# A nanobody against a lactose/cellobiose transporter subunit

The target is subunit IIA of a Lentilactobacillus PTS lactose/cellobiose transporter, part of a bacterial sugar uptake system. The site is a largely helical surface, with isoleucines among charged and polar residues, that extends to a loop at the end of the chain.

Target sequence: MDEEQITQVSMMMLTKSGNAKRELNQALDELSGDVIDGEQVIIHIQRAHELIIEAHKLQNTVIKNEPNVNYSMLLTHAQDTLMNVETIEFITKKLAKIEIHD

Starting nanobody sequence: QVQLQESGGGLVQAGGSLRLSCAASGGNSVFGLMAWFRQAPGKAREFAAGILRVGGRTDYEDSVKGRFTISRDNAKNTMYLQMNSLKPEDTAVYYCAAALLLEGDDMNPEEQYEYWGKGTQVTVSS

Folding the sequences together gives this model.
């Protein structure tokens, strides 16, 4: 995988991670309100989850096919961003279970 | 409290069709993940099919792929399993299961499902 391809994958990872973060923020906004719409919370979290899965598939194409991939600051930033969004997803899911009790 | 109620089971000849229904009622009945599990006589309970609320992604156990179709009607809080081309090995108790949210990316693990129906018997005769 050449440098141009690594840059393209990194940009796609950042886009999907950013969109997932926006969905998680909307879920958290709903969870922080006085009246919680559980359906909206589930919708936002599931959309974020699918975007995170897509970003991981992109990351795997770089890691699995290039064991000695050259250093890229953009790829490193994209990987860090994805890990941060995963942490946000984990916390958001825990809060959702607490607040949307059957 | 949340309750899941299966219906539509019964006796059918091989090659026939059945449609299972799972109605959710009580409490907060909004579920991000619903699935059908089945337990054949003398076997462990196994995943058959699952469906997500958002996007409608489905997954199937290999032995039912192409013959079974899972669907859900969110307005009626009901999940369906259309079973076509039934075989004697499909004979099992079929359980409806639900979870608030998908854990990870795999629908198969039973431990993520928080609510379970009592099961409905499906018997496929030769």
């Amino acid at each position: 995988m050449d440098e141009e391809q690594i840059t393209q994958v990194s940009m796609m990872m950042l886009t999907k991670s950013g969109n997932a973060k926006r969905e998680l923020n909307q879920a958290l906004d709903e969870l922080s309100g006085d009246v919680i719409d559980g359906e909206q919370v589930i919708i936002h979290i599931q959309r974020a989850h699918e975007l995170i899965i897509e970003a991981h598939k992109l990351q795997n194409t770089v890691i699995k096919n290039e064991p000695n991939v050259n250093y890229s600051m953009l790829l490193t930033h994209a990987q860090d961003t994805l890990m941060n969004v995963e942490t946000i997803e984990f916390i958001t899911k825990k809060l959702a279970k607490i607040e949307i009790h059957d | 409290q949340v309750q899941l109620q299966e219906s539509g089971g019964g006796l059918v000849q091989a090659g026939g069709s059945l449609r299972l229904s799972c109605a959710a009622s009580g409490g907060n009945s909004v579920f991000g993940l619903m699935a059908w599990f089945r337990q054949a006589p003398g076997k462990a309970r196994e995943f058959a099919a699952g469906i997500l609320r958002v996007g409608g992604r489905t997954d199937y156990e290999d032995s039912v792929k192409g013959r079974f179709t899972i669907s859900r009607d969110n307005a009626k809080n009901t999940m369906y399993l259309q079973m076509n081309s039934l075989k004697p090995e499909d004979t099992a108790v079929y359980y409806c299961a639900a979870a608030l949210l998908l854990e990870g990316d795999d629908m198969n693990p039973e431990e993520q499902y928080e609510y379970w129906g009592k099961g409905t018997q499906v018997t496929v005769s030769s």

All structures and binding outcomes here are computed predictions, not assay measurements. Residues are numbered sequentially along each chain, without an antibody scheme, and substitutions are always in the binder. Each design is compared with its parent, the best design up to that point.

## CDR1 and CDR3 around target Ile42

How should a design with phenylalanine 31 to histidine and leucine 100 to tryptophan rank? About level in predicted binding, so the parent stays. Binder residue 31 only grazes target Ile42 in either form. Binder Trp100 keeps the leucine's contacts with target Ile42 and Lys97 and trades Ile100 for Lys93 and Ala96, while binder Leu102 loses its backbone hydrogen bond to target Lys93. Gains and losses may cancel.

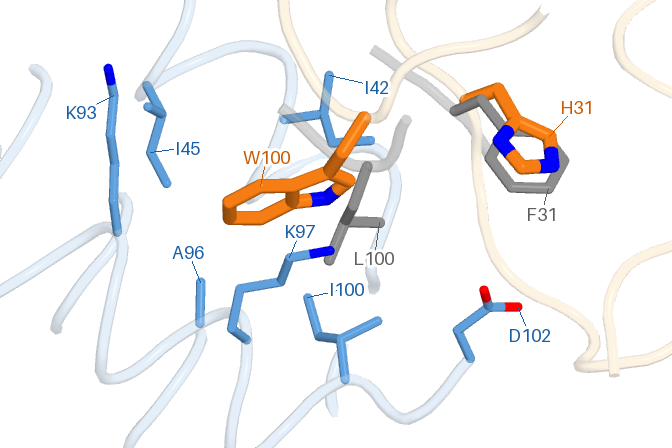
Leucine 100 to tryptophan and phenylalanine 31 to histidine near target Ile42, Lys93 and Lys97, with old side chains gray, new ones orange and target residues blue. In every panel, a dashed line is a polar contact in that particular model; the text follows the consensus of the predictions, so the two can differ.

Would predicted binding suffer with valine 30 to lysine and leucine 101 to threonine? No, it holds steady, and the parent is kept. Binder residue 30 exchanges packing on target Glu39 and Ile42 for a backbone hydrogen bond to target His101. Binder Thr101 leaves target Ile42, still touches Ile45 and hydrogen bonds to Lys93. New backbone bonds from binder Asn28 and Leu102 may help offset the lost packing.

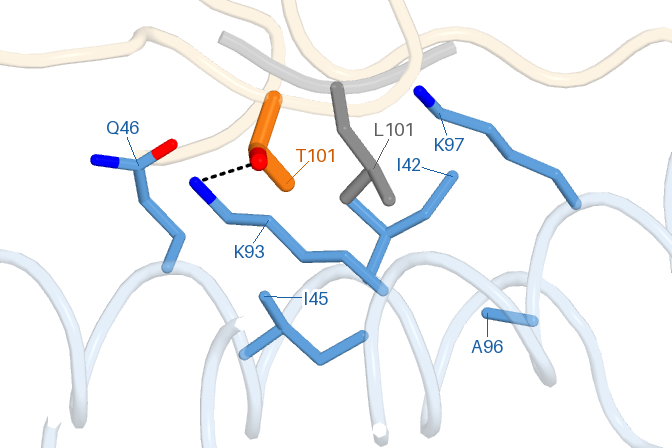
Leucine 101 to threonine, near target Ile42, Ile45 and Lys93.

Is leucine 101 to phenylalanine expected to mature affinity? Yes, predicted binding improves, and this design becomes the parent. The leucine touches target Ile42, Ile45 and Lys93, and the ring adds Ala96 and Lys97. Lysines have hydrocarbon stems beneath their charged tips, so these residues form a nonpolar patch that phenylalanine probably fills more completely.

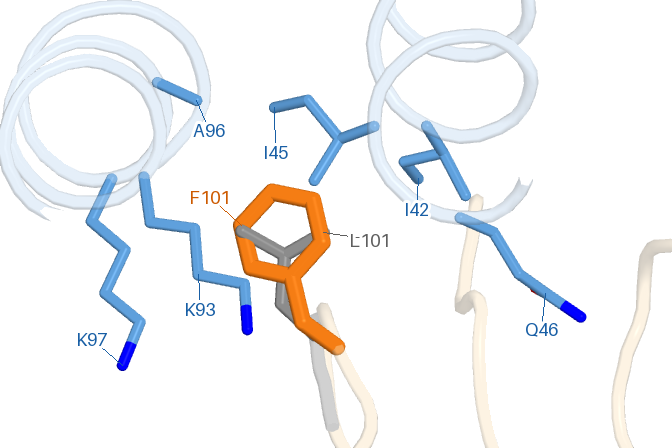
Leucine 101 to phenylalanine, near target Ile42, Ile45, Lys93, Ala96 and Lys97.

Could leucine 100 to tyrosine with glutamate 103 to tyrosine cost some modelled grip? No, the predicted grip tightens, and both substitutions carry forward. Binder Leu100 touches target Ile42, Lys97 and His101, whereas the tyrosine here touches only His101. Binder residue 103 gives up salt bridges to target Lys93 and Lys97 to rest against Lys93, and binder Leu102 gains packing on target His49. A ring may suit the lysine stem, but neither tyrosine can be credited alone.

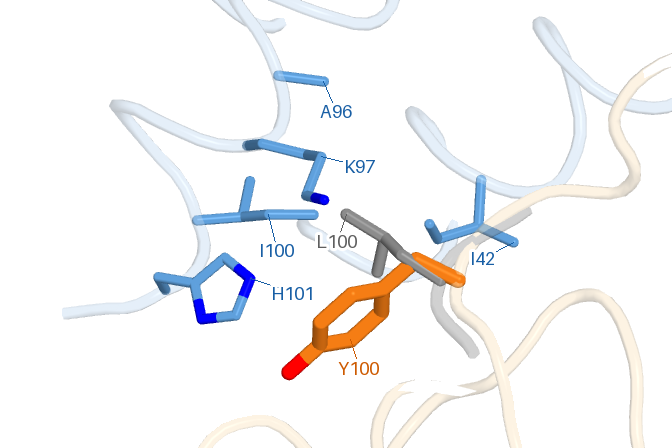
Leucine 100 to tyrosine, near target Ile42, Lys97, Ile100 and His101.

## Target Gln46 and the far end of CDR3

Is a colleague right to expect poorer binding from valine 54 to glycine with tyrosine 115 to tryptophan? Yes, predicted binding falls, and the parent stays. Binder Val54, in CDR2, lies against target Ile43 and Gln46 and makes a backbone hydrogen bond to Gln46, but glycine holds no stable contact. Binder Trp115 merely brushes target His101, where the tyrosine has no lasting partner. Losing the valine is the likelier cause, though it is not isolated.

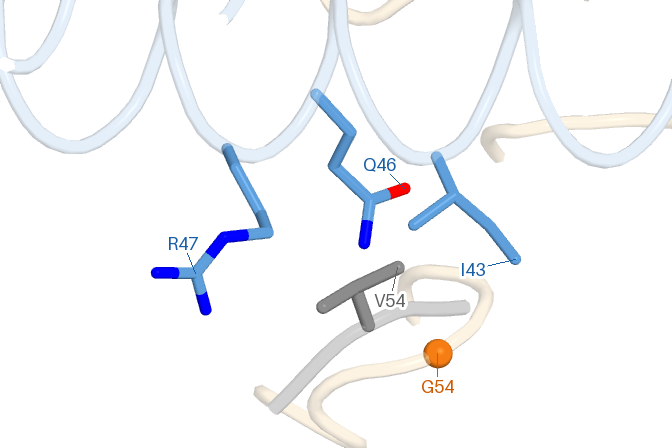
Valine 54 to glycine, near target Ile43, Gln46 and Arg47.

Is glycine 32 to alanine with glutamate 114 to aspartate favorable or unfavorable? Favorable, by prediction, and this design is the new parent. Binder Gly32 only skims target Ile42 and Gln46, while alanine settles against Gln46. Binder residue 114 keeps its salt bridge to target Lys97 with a shorter side chain. The added methyl may fill a small gap, although the aspartate could also contribute.

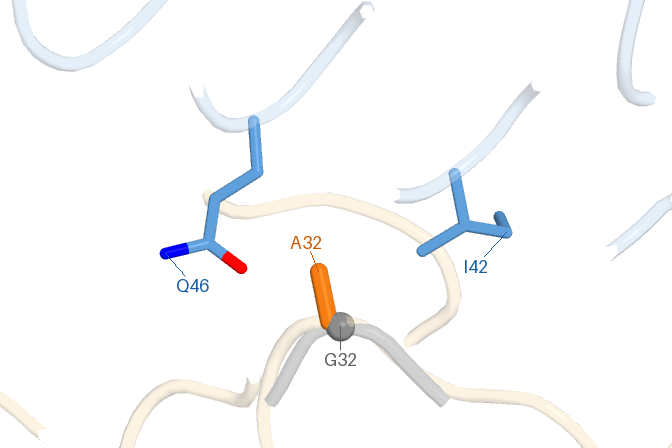
Glycine 32 to alanine, near target Ile42 and Gln46.

Where does a design with glutamate 111 to serine and glutamine 112 to glutamate rank? Far below the parent in predicted binding, so it is dropped. Neither position holds a target contact before or after, so direct contacts do not explain this. Binder Ala32 leaves target Gln46, however, and binder Phe101 leaves target Ile42 and Lys97, which suggests an effect on the shape of CDR3.

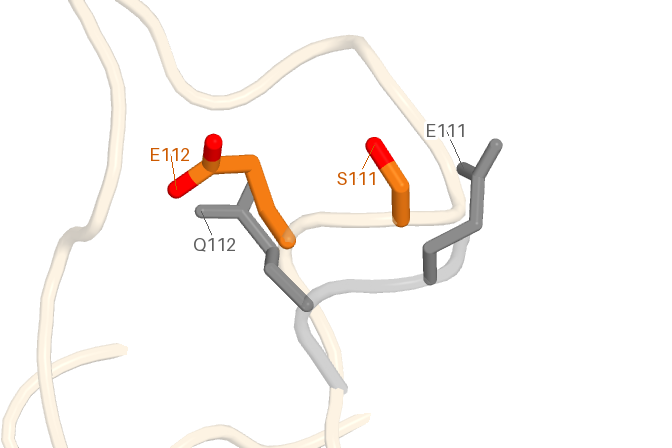
Glutamate 111 to serine and glutamine 112 to glutamate, with no target residue close enough to be drawn.

## The CDR2 arginines

Would arginine 53 to asparagine with arginine 57 to tyrosine hurt modelled binding? Yes, the predicted loss is large, and the parent stands. Binder Arg53 packs against target Glu39, forms a salt bridge with it and makes a backbone hydrogen bond to Gln46. Asparagine keeps just a faint touch on Gln46. At binder position 57, a salt bridge to target Glu50 becomes a hydrogen bond. Both charge pairs vanish together, so the cost cannot be assigned to either.

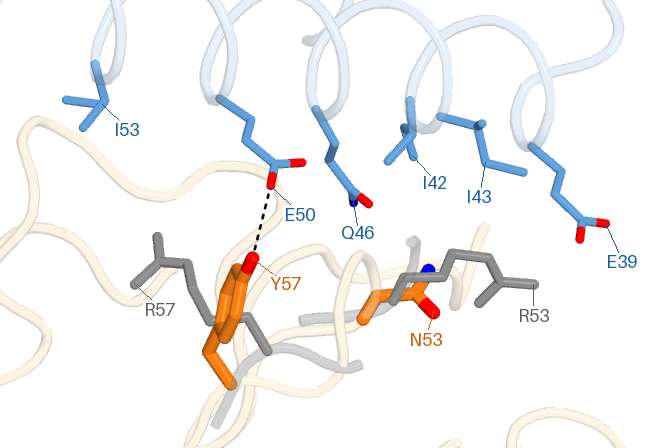
Arginine 53 to asparagine and arginine 57 to tyrosine, near target Glu39, Gln46 and Glu50.

Does arginine 53 to leucine count as affinity maturation in the predictions? No, predicted affinity stays flat, and the parent is retained. Leucine gives up the arginine's bonds and lightly touches target Ile42, Ile43 and Gln46, while binder Leu52 comes off target Gln46. The salt bridge to target Glu39 therefore looks dispensable, perhaps because a nonpolar side chain suits the nearby isoleucines.

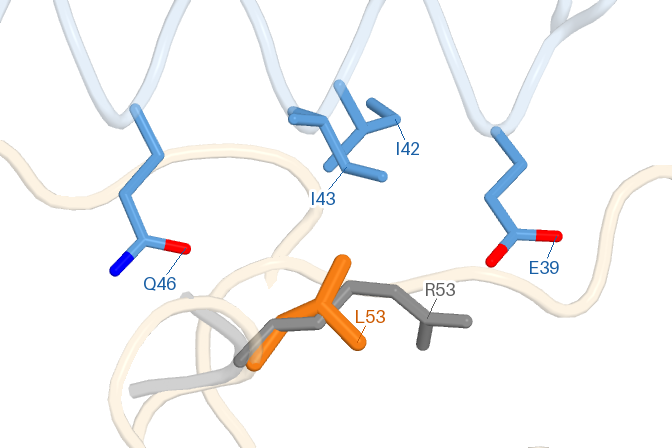
Arginine 53 to leucine, near target Glu39, Ile42, Ile43 and Gln46.

## The middle of CDR3 and its neighboring loops

Might phenylalanine 101 to glutamine with aspartate 105 to leucine loosen the predicted grip? Yes, it loosens greatly, and neither is kept. Binder Gln101 still touches target Ile45 and Lys93, but loses Ala96 and Lys97 and replaces packing on Ile42 with a hydrogen bond to its backbone. Binder residue 105 rests on target Ile53 either way. The missing ring is the likelier cause, since an amide covers nonpolar surface poorly.

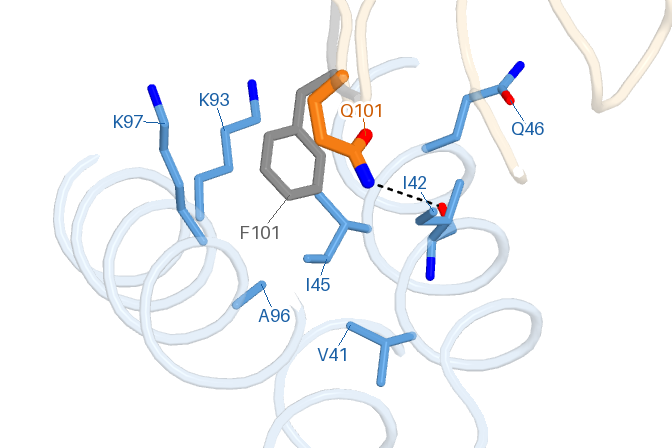
Phenylalanine 101 to glutamine, near target Ile42, Ile45, Lys93, Ala96 and Lys97.

Is it true that tyrosine 100 to leucine with phenylalanine 101 to leucine should bind more poorly? Yes, predicted binding weakens, so the parent keeps both rings. Binder Tyr100, which in this parent lies on target Ile42 and Ile100, gives way to a leucine touching Ile42 and Lys97. Binder Leu101 loses target Ile42 and Ala96, and binder Val2, Asn28 and Ala32 also lose contacts. This agrees with the earlier gain from phenylalanine, but does not isolate the tyrosine's share.

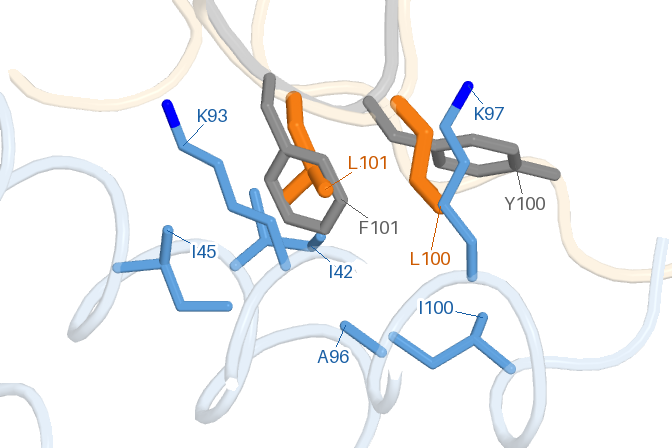
Tyrosine 100 to leucine and phenylalanine 101 to leucine, near target Ile42, Ala96, Lys97 and Ile100.

Is asparagine 28 to glutamine with leucine 52 to asparagine helpful or harmful? Very harmful to predicted binding, so the parent is unchanged. Binder Asn28 touches target Ile100 and hydrogen bonds to its backbone, whereas the longer glutamine lies against target Gly38. Binder residue 52 trades packing on target Gln46 for a hydrogen bond to Glu50. Binder Arg53 leaves target Glu39, and binder Val54 shifts from target Ile43 toward Glu50. The binder appears to sit differently, and new backbone bonds to target Gln46 do not compensate.

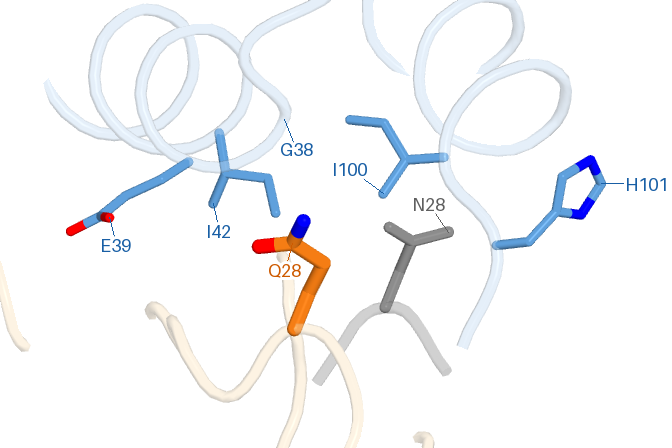
Asparagine 28 to glutamine, near target Gly38, Glu39 and Ile100.

How does glycine 104 to threonine rank against the parent? Below it in predicted binding, so glycine stays. The position keeps its backbone hydrogen bond to target His49, but binder Leu102 loses its own. Binder Val2 and Arg57 also lose their bonds to target Asp102 and Glu50, respectively. A branched side chain may distort a turn that glycine adopts easily.

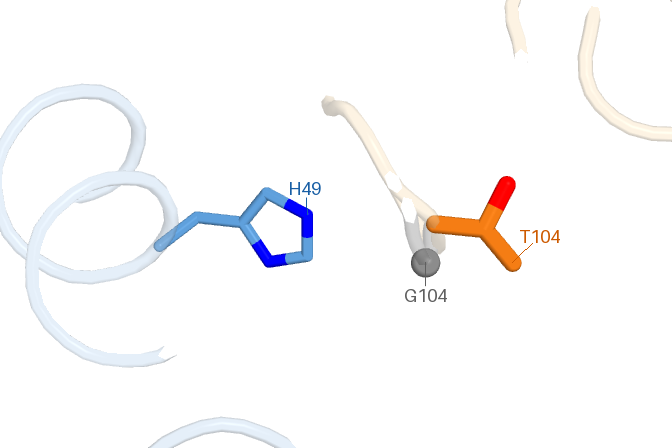
Glycine 104 to threonine, beside target His49.

Would leucine 52 to valine with leucine 102 to tyrosine weaken predicted binding? Yes, it suffers, and the parent remains. Binder Val52 leaves target Gln46 and only brushes Glu50. Binder Tyr102 retains the leucine's contacts with target His49 and Lys93 and adds a hydrogen bond to Glu50. Meanwhile, binder Asn28 loses target Ile100, and binder Arg53 stops packing on target Glu39. The extra bond may come at the price of a poorer overall fit.

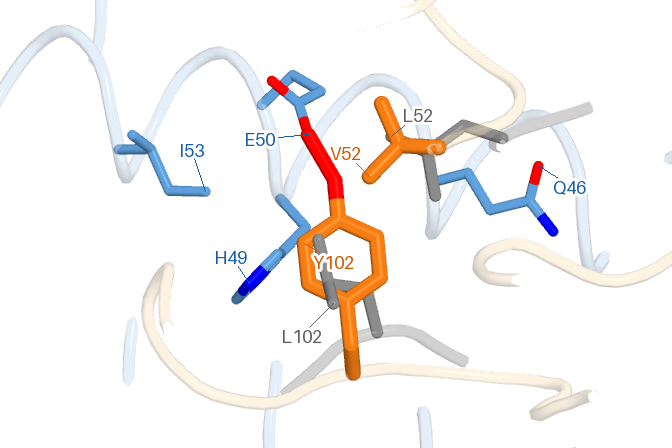
Leucine 102 to tyrosine and leucine 52 to valine, near target Gln46, His49 and Glu50.

## Facing target Glu39 and Glu50

Should arginine 53 to leucine with glutamate 110 to leucine be expected to mature affinity? No, predicted affinity is about the same, and neither carries forward. Binder Leu53 again replaces the arginine's bonds with light contacts on target Ile42, Ile43 and Gln46. Binder residue 110 has no stable partner in either form, and the loss of binder Asn28's hydrogen bond to target Ile100 brings no evident penalty.

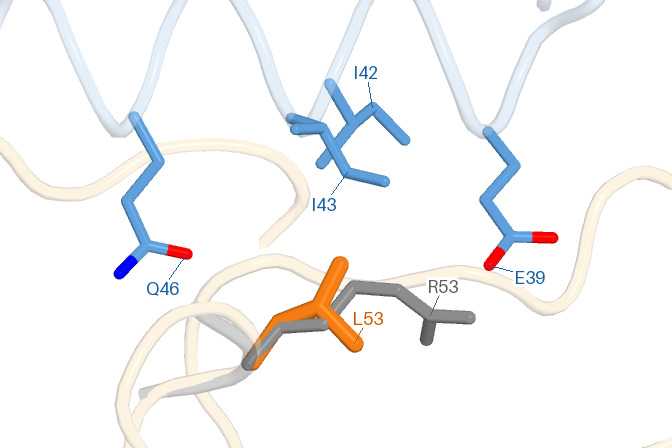
Arginine 53 to leucine, near target Glu39, Ile42, Ile43 and Gln46.

Could arginine 57 to serine cost the binder some grip? No, the predicted grip is much as before, and the parent stays. Serine loses the salt bridge to target Glu50 and finds no replacement, and binder Leu52 leaves target Gln46. This charge pair seems to add little, perhaps because water competes for both partners.

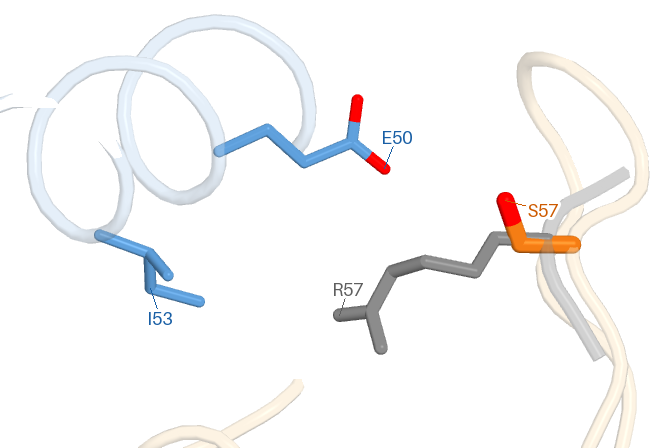
Arginine 57 to serine, near target Glu50 and Ile53.

Would a colleague be right that arginine 53 to asparagine with tyrosine 103 to glutamine binds more poorly? Yes, predicted binding is far weaker, and the design is set aside. Binder Asn53 holds none of the arginine's contacts, and binder Gln103 only grazes target Lys93, where the tyrosine packs. Both designs with Asn53 fare badly while those with Leu53 hold level, hinting that hydrocarbon bulk matters more than charge there. Asparagine is never tried alone, though.

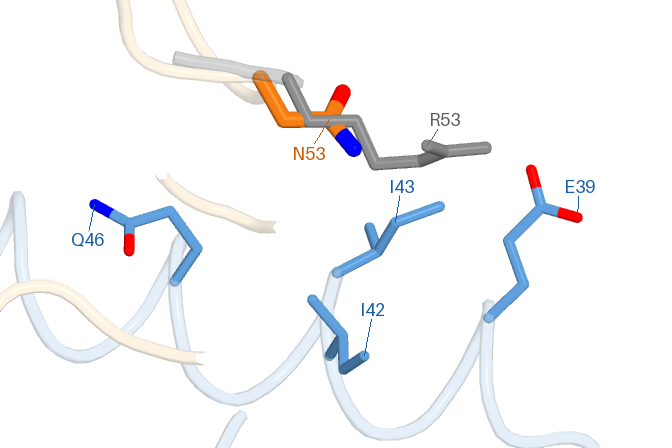
Arginine 53 to asparagine, near target Glu39, Ile42, Ile43 and Gln46.

## What the target wants

The best design combines glycine 32 to alanine, leucine 100 to tyrosine, leucine 101 to phenylalanine, glutamate 103 to tyrosine and glutamate 114 to aspartate. It is predicted to bind far better than the start, with moderate confidence in the modelled interface.

Final nanobody sequence: QVQLQESGGGLVQAGGSLRLSCAASGGNSVFALMAWFRQAPGKAREFAAGILRVGGRTDYEDSVKGRFTISRDNAKNTMYLQMNSLKPEDTAVYYCAAAYFLYGDDMNPEEQYDYWGKGTQVTVSS

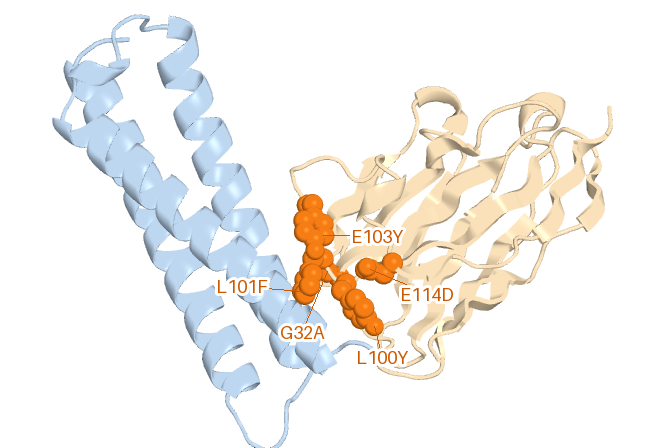
The final complex, with the target pale blue, the binder pale orange and side chains that differ from the start as orange spheres.

The predictions most clearly favor phenylalanine at binder position 101, covering target Ile42, Ile45, Lys93, Ala96 and Lys97. Tyrosines at binder positions 100 and 103 are favored as a pair, as are Ala32 against target Gln46 and Asp114 opposite target Lys97. Binder position 104 prefers glycine to threonine beside target His49. On weaker evidence from paired substitutions, binder Asn28, Leu52, Val54 and Leu102 are worth keeping.

The salt bridges to target Glu39 and Glu50 each appear expendable, with arginine or leucine acceptable at binder position 53 and arginine or serine at 57. The predictions argue against trading the binder's Phe101 for leucine or glutamine, against asparagine at its position 53, and against assuming that its Glu111 and Gln112 can change freely because they do not touch the target.